The target is a thioesterase, or possibly one domain of it, from Rhodospirillales: MDTYFDYPFRITIQTRWGDNDMLGHLNNVVFHRCFEDIVTKFTQSSLGINWLNDPIYPVAVETQCTFFSELSWPEVIQAGLRAGHIGRSSVTYQLALFRESDLENASASGRFVHVYIARSDKRPTMIPNGIRTLIEAVACP

The starting design is a 78-residue minibinder: SREERREAAAEALREAREAARAKVDEMVDSEEDLTDEQFEEFKELKEAFNEAKRAFEEEFGDEWYEALGDPSQFFFFQ

Co-folded model of the target and the binder:
């Protein structure tokens, strides 16, 4: 059973009162947003990707979300990211959301797929070597 | 009837999701660069799924994710 500490890249996400549904819990769209947030943060901050100007950049293909337990405001979320399979032009990230009070059991897990494309023709292309090295630094043990 | 239209739309949505999901698995399981053809086919399948989702949502509201079955799992294609 993987824990918060098995995810090398981490961010803290504050919940918001307005994120609760009518039953007092965060709805599924909020969890998807959290996954997008951590992948975007990693991609911008750790990989240095500039979607506006880079000749090769990743596009999102799929987000898969699995929910194990409810979260609600005002709980604090500790999100984790690690790299799973790294193909020639694609990356599969493994993601998890933990409540701050329970870093041993994820409240949600996810899979996020990026495909790298060339700006010139929007076709899939090989991940640049420098970027690949940075992704490998957060790979599963 | 409305219930019959809803069930037909839900089945179409589930089929479109499975097609898109299967294409993603095909693309990411390769050790080689995925092909232009695979990526173009995925984009068509993703558009079909997103159109089915939008159509369902317009007529039946946000029940589209409940119509996909298991409420503990969701797929988003972009």
């Amino acid at each position: 059973m993987d824990t918060y500490f098995d995810y090398p890249f981490r961010i803290t996400i504050q919940t918001r009162w307005g994120d609760n549904d009518m039953l007092g819990h965060l709805n599924n769209v909020v969890f998807h947003r959290c996954f997008e947030d951590i992948v975007t943060k990693f991609t911008q901050s750790s990989l240095g990707i500039n979607w506006l100007n880079d000749p090769i950049y990743p596009v999102a293909v799929e987000t898969q979300c699995t929910f194990f337990s409810e979260l609600s405001w005002p709980e604090v979320i500790q999100a984790g990211l690690r790299a799973g399979h790294i193909g020639r032009s694609s990356v599969t990230y493994q993601l998890a959301l933990f409540r701050e009070s329970d870093l041993e059991n994820a409240s949600a897990s996810g899979r996020f797929v990026h495909v790298y494309i060339a700006r010139s023709d929007k076709r899939p292309t090989m991940i640049p070597n420098g970027i690949r090295t940075l992704i490998e630094a957060v790979a599963c043990p | 009837s409305r219930e019959e239209r809803r069930e037909a739309a839900a089945e179409a949505l589930r089929e479109a999701r499975e097609a898109a999901r299967a294409k993603v698995d095909e693309m990411v399981d390769s050790e080689e660069d995925l092909t232009d053809e695979q990526f173009e086919e995925f984009k068509e399948l993703k558009e079909a799924f997103n159109e089915a989702k939008r159509a369902f949502e317009e007529e039946f509201g946000d029940e589209w994710y409940e119509a996909l079955g298991d409420p503990s799992q969701f797929f988003f294609f972009q």

The site centers on a target strand, V59 to F67, flanked by helical N28, H32 and E36, a hydrophobic patch at V115, I117 and P124, and loop arginines R88 and R123. The binder's tail pairs with that strand, its S72, F74, F76 and Q78 making backbone hydrogen bonds to target F67, C65, T63 and V61, respectively. All structures and effects on binding here are computed predictions, not laboratory measurements. Each design edits the best binder so far, called the parent.

## Design 1

L34N/F74Y alters a leucine resting on target V115 and P124 and a phenylalanine against target N28 and F67. Predicted affinity is far lower. No reliable placement emerges, though polar asparagine plausibly suits that hydrophobic patch poorly.

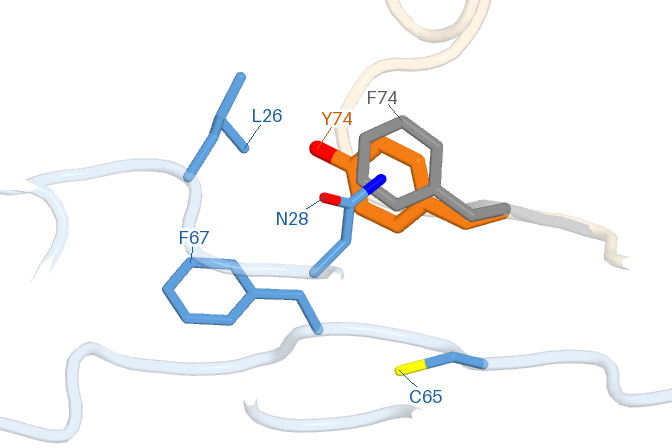
F74Y near target N28, C65 and F67, with the old side chain gray, the new one orange and target residues blue. Only one of the repeated predictions is pictured each time, with dashes for its possible hydrogen bonds; the text follows the consensus of the predictions, so the two can differ.

## Design 2

In V28F/D36L/Q73L/F75L, the old valine grazes the target around H85 and V113, while the others touch target R123, T66 and Q64, respectively. The design severely underperforms in silico. Its position on the target is uncertain, leaving the cause open.

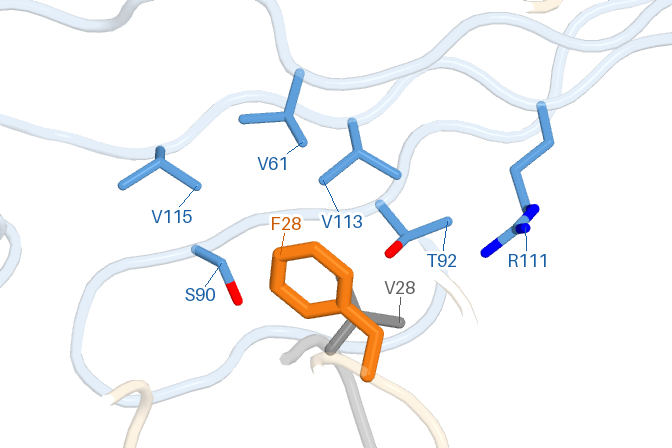
V28F amid target S90, T92, R111 and V113.

## Design 3

F74L/F76L removes two rings, the first on target N28 and F67, the second on target H32, T63 and C65. This is predicted to impair binding. The tail slips by two residues, pairing L74 with target T63 and L76 with target V61, and S72 loses its backbone bond. The rings may help set the register, meaning which residues pair across the strands.

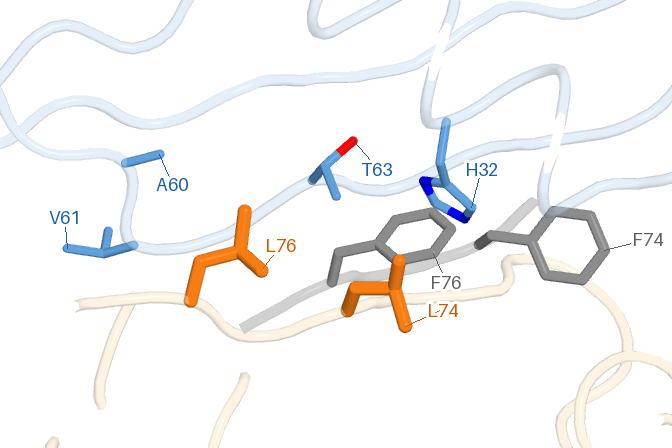
F74L/F76L by target H32, A60, V61 and T63, with the old binder overlaid on the new pose.

## Design 4

E32L/F42V/F76I/F77L replaces a glutamate without a steady partner and rings contacting target V61, H32 and E62, respectively. It is predicted to bind much worse. No dependable complex results; lost aromatic packing is one possible cause.

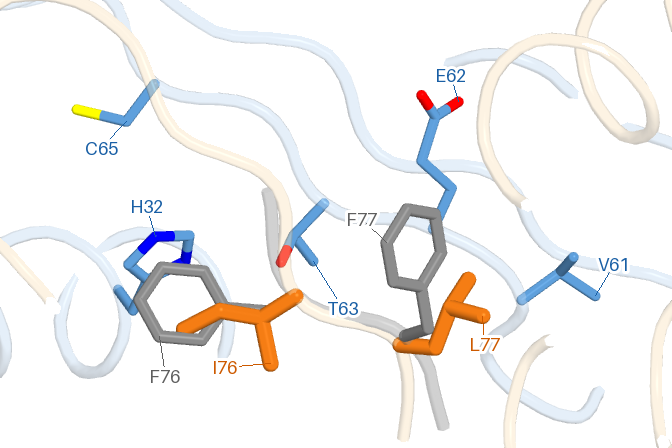
F76I/F77L beside target H32, E62 and T63.

## Design 5

D33E/F39Y/F75A/F76Y changes residues that meet, in order, the target's R88, hydrophobic patch, Q64 and H32. Predicted affinity is lower. Y39 keeps target P124 but loses V115 and I117, A75 scarcely reaches target Q64, and Y76 packs only against target H32. Thinner packing probably contributes.

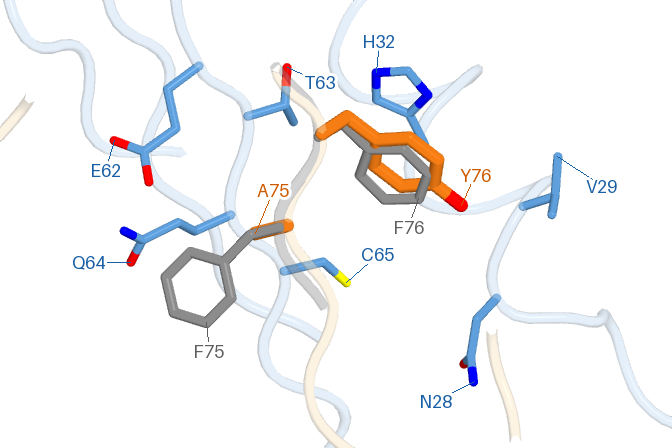
F75A/F76Y with target H32, T63, Q64 and C65.

## Design 6

F42Y/E47D edits a ring lying on target V61 and a glutamate with no lasting contact. The design outperforms the parent in silico, and both edits carry forward. Y42 retains the packing and hydrogen-bonds to the backbone of target V61, although Q78 loses its bond to target E36. Since D47 makes no steady contact, the new hydroxyl is the likelier contributor, but neither edit is tested alone.

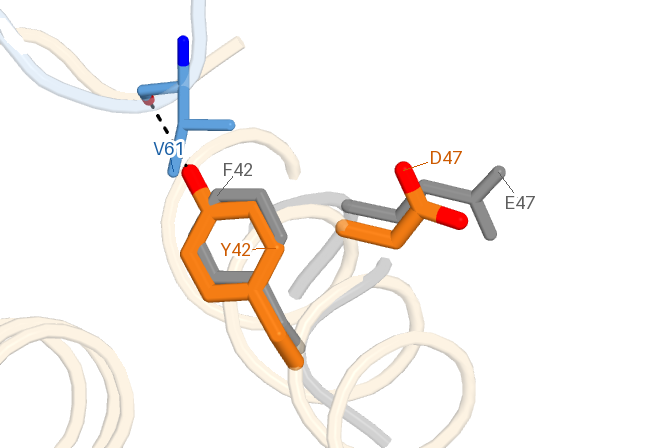
F42Y/E47D with target V61.

## Design 7

Q73Y/F74I/F76W/F77R rewrites tail residues that skim target T66 and touch target N28, H32 and E62, respectively. It is predicted to diminish binding sharply. W76 finds broad contact, including target E36 and F112, but I74 slides to target T63, R77 has no steady partner and S72 comes unpaired. The tryptophan apparently cannot offset the disruption.

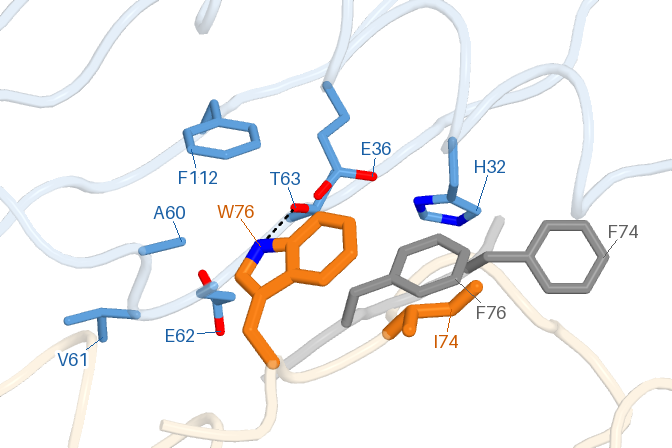
F74I/F76W among target H32, E36, T63 and F112, with the old binder superimposed on the new pose.

## Design 8

Q73L/F77V replaces the glutamine brushing target C65 and T66 and the ring on target E62. Predicted affinity is much lower. L73 takes over target Q64, F75 moves to target E62, V77 disengages and F74 loses its backbone bond to target C65, suggesting another slipped strand.

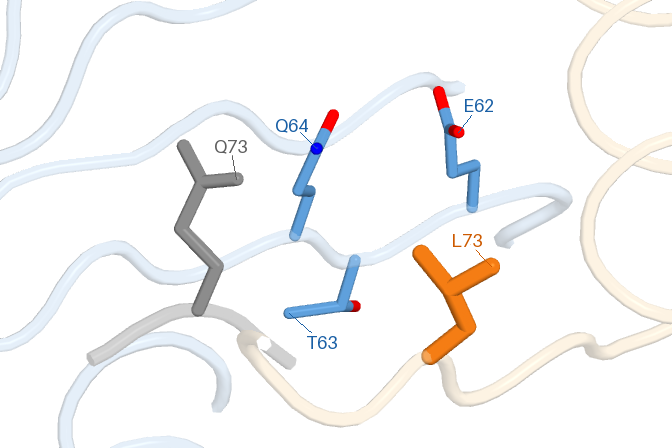
Q73L near target E62, T63 and Q64, with the old binder laid over the new pose.

## Design 9

D33W/Y42M/F77N/Q78V alters a salt bridge to target R88, the hydroxyl bonded to target V61, and contacts with target E62 and A60. The design underperforms greatly in silico. The binder shifts: W33 lies against target R88, T125 and M126, M42 keeps only packing, and binder positions 72, 74 and 78 come unpaired. Those lost hydrogen bonds likely outweigh the new contacts.

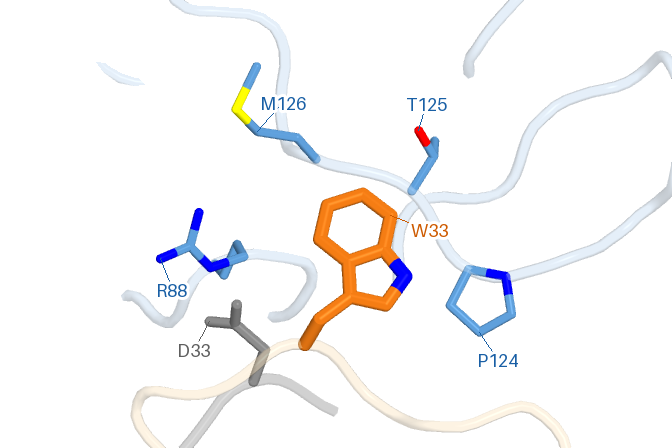
D33W beside target R88, T125 and M126.

## Design 10

R21H/F39W changes an arginine just reaching target E62 and Q64 and the ring on the hydrophobic patch. Predicted binding is essentially unchanged, so the parent stays. H21 hydrogen-bonds to target E62 and W39 extends to target V59 and V61. However, L34 leaves target V115 and binder D25 nears the like-charged target E62, perhaps cancelling the gains.

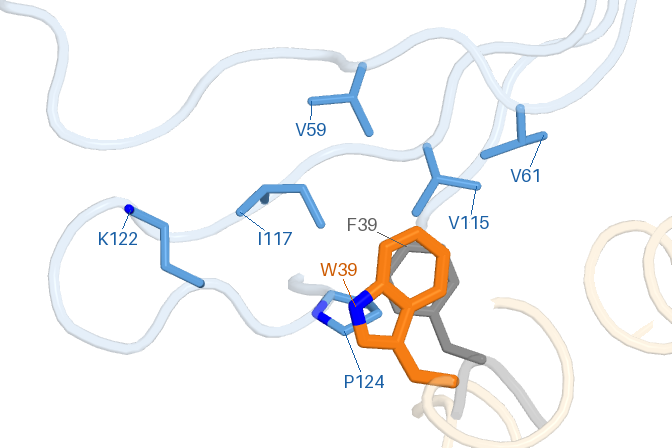
F39W with target V59, V61, V115, I117 and P124.

## Design 11

R21K/F75M/F76I/Q78L edits that same arginine and tail residues touching target Q64, H32 and A60. It is predicted to bind far worse. I76 and L78 keep their backbone bonds, but I76 loses packing against target T63 and C65, and K21 approaches target R111. Both reduced packing and repulsion between positive charges could matter.

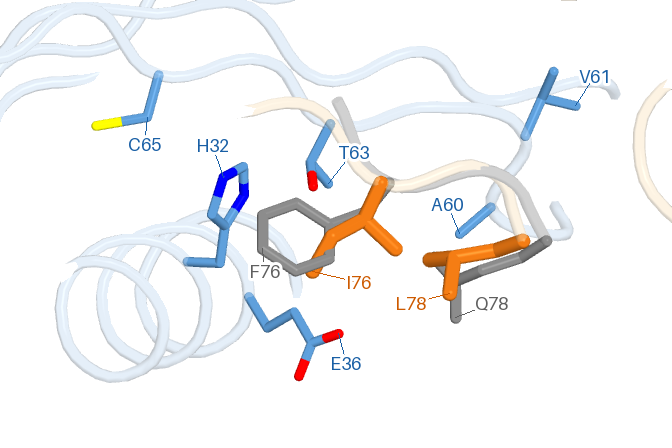
F76I/Q78L near target H32, A60, V61 and T63.

## Design 12

R21H/F39W/P71G/F74W repeats design 10, also replacing a proline without steady contacts and the phenylalanine that touches target N28 and pairs with target C65. It is predicted to boost binding and becomes the parent.

H21 again bonds to target E62, and W39 covers target V61 and the hydrophobic patch. The tail shifts by one residue, so Q73, F75 and F77 pair with target C65, T63 and V61. Because strand side chains alternate faces, W74 now lies on target E62 and Q64, while F75 and F77 meet target H32. Binder D25 loses its salt bridge to target R111. As R21H/F39W alone is neutral, P71G, F74W or both appear necessary; glycine's flexibility may permit the new register.

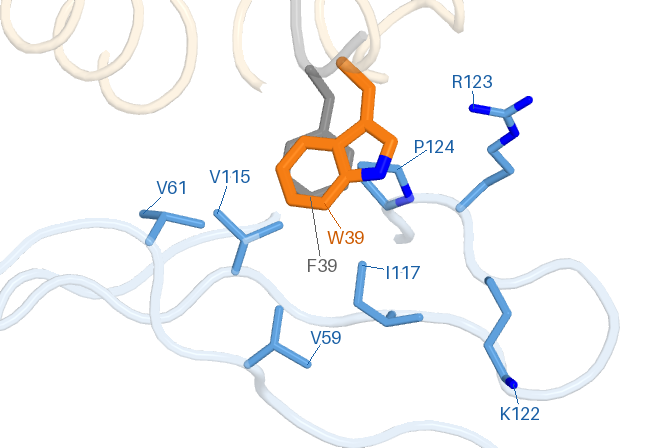
F39W among target V61, V115, I117 and P124.

## Design 13

V28W/E32A/L34N/F76L changes residues that respectively touch target H85, graze target R88, and rest on target P124 and E62. Predicted affinity is far lower. W28 reaches target V61, S90 and V115, N34 leaves target P124, L76 turns toward target H32, and S72 loses its bonds to target Q64 and T66. Added bulk at binder position 28 may unsettle the fit, though no edit is isolated.

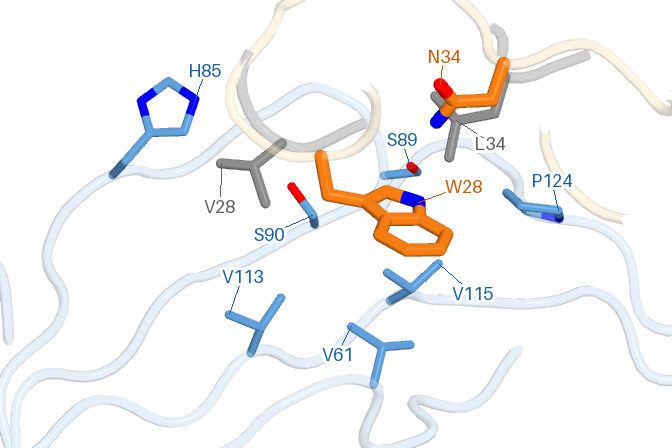
V28W/L34N by target H85, S90, V115 and P124.

## Design 14

L34W/W39F/S72H/Q78L edits two residues on the hydrophobic patch, the serine bonded to target Q64 and T66, and a glutamine skimming target V59 and A60. It underperforms in silico. W34 finds no steady contact, F39 packs only against target R123 and P124, and H72 pairs with target C65. Uncovering the patch is a plausible cost.

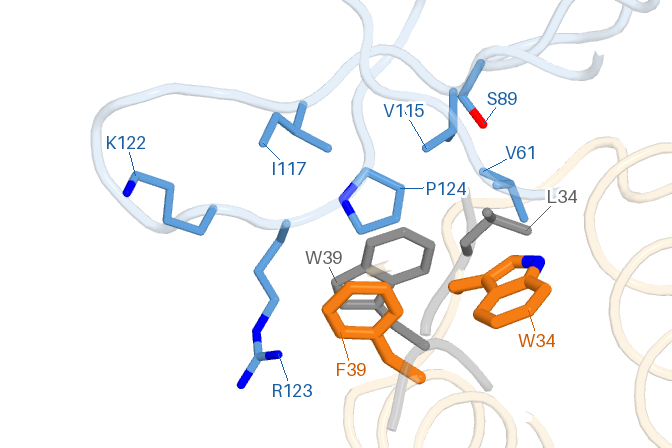
L34W/W39F near target V115, I117, R123 and P124.

## Design 15

V24H/W74H replaces a valine against target E62 and V113 and the tryptophan on target E62 and Q64. This is predicted to impair binding severely. No trustworthy pose emerges, but histidine may be too polar for either or both spots.

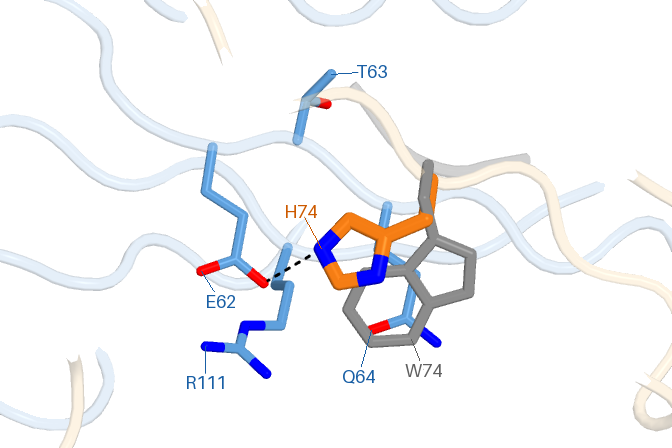
W74H beside target E62, Q64 and R111.

## Design 16

E32F/S72Q/W74D/F77R alters a faint contact with target R88, two residues on target Q64, and the ring against target H32, A60 and V61. It is predicted to bind much worse. R77 gains a salt bridge to target E36 but loses its backbone pairing, while D74 sits near target E62. Charge repulsion and the missing rings probably outweigh that bridge.

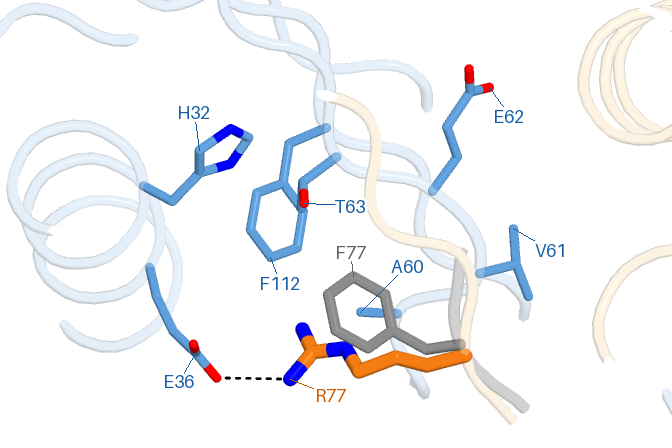
F77R with target H32, E36, A60 and V61.

## Design 17

D33Q/W74Y edits the aspartate bridging to target R88 and the tryptophan spanning target E62 and Q64. Predicted affinity is lower. Neutral Q33 cannot form that salt bridge, and the smaller Y74 keeps only target Q64. Either loss could be responsible, even though binder D25 regains its bridge to target R111.

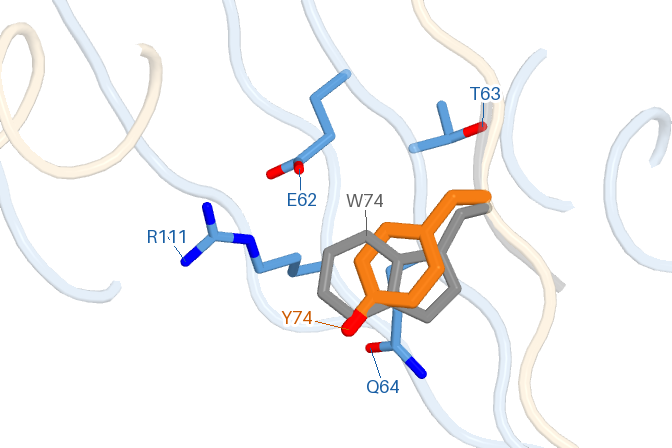
W74Y near target E62, Q64 and R111.

## What the target wants

The best overall is design 12, which carries R21H/F39W/F42Y/E47D/P71G/F74W and is predicted to bind far better than the start, with a confidently modelled interface: SREERREAAAEALREAREAAHAKVDEMVDSEEDLTDEQWEEYKELKDAFNEAKRAFEEEFGDEWYEALGDGSQWFFFQ

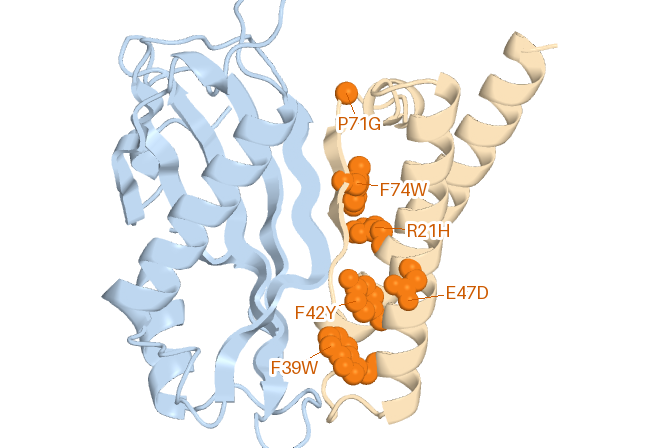
The final complex, with the target pale blue, the binder pale orange and side chains that differ from the start as orange spheres.

The predictions favor an aromatic tail paired with target V61, T63 and C65. On one face, binder F75 and F77 meet target H32. On the other, W74 and F76 cover target E62, and the small, polar S72 bonds to target Q64 and T66.

Beside the strand, they favor a large ring at binder position 39 over the hydrophobic patch, leucine at 34, compact valines at 24 and 28, and a tyrosine at 42 that both packs and hydrogen-bonds at target V61. Around the edge, binder H21 bonds to target E62, and aspartates 33 and 36 complement target R88 and R123.

Designs fare worse in silico when they trade tail rings for smaller or charged side chains, put asparagine or tryptophan at binder position 34, or enlarge position 28. Because every design combines edits, these preferences remain inferences, and any tail edit calls for checking the register of the whole strand.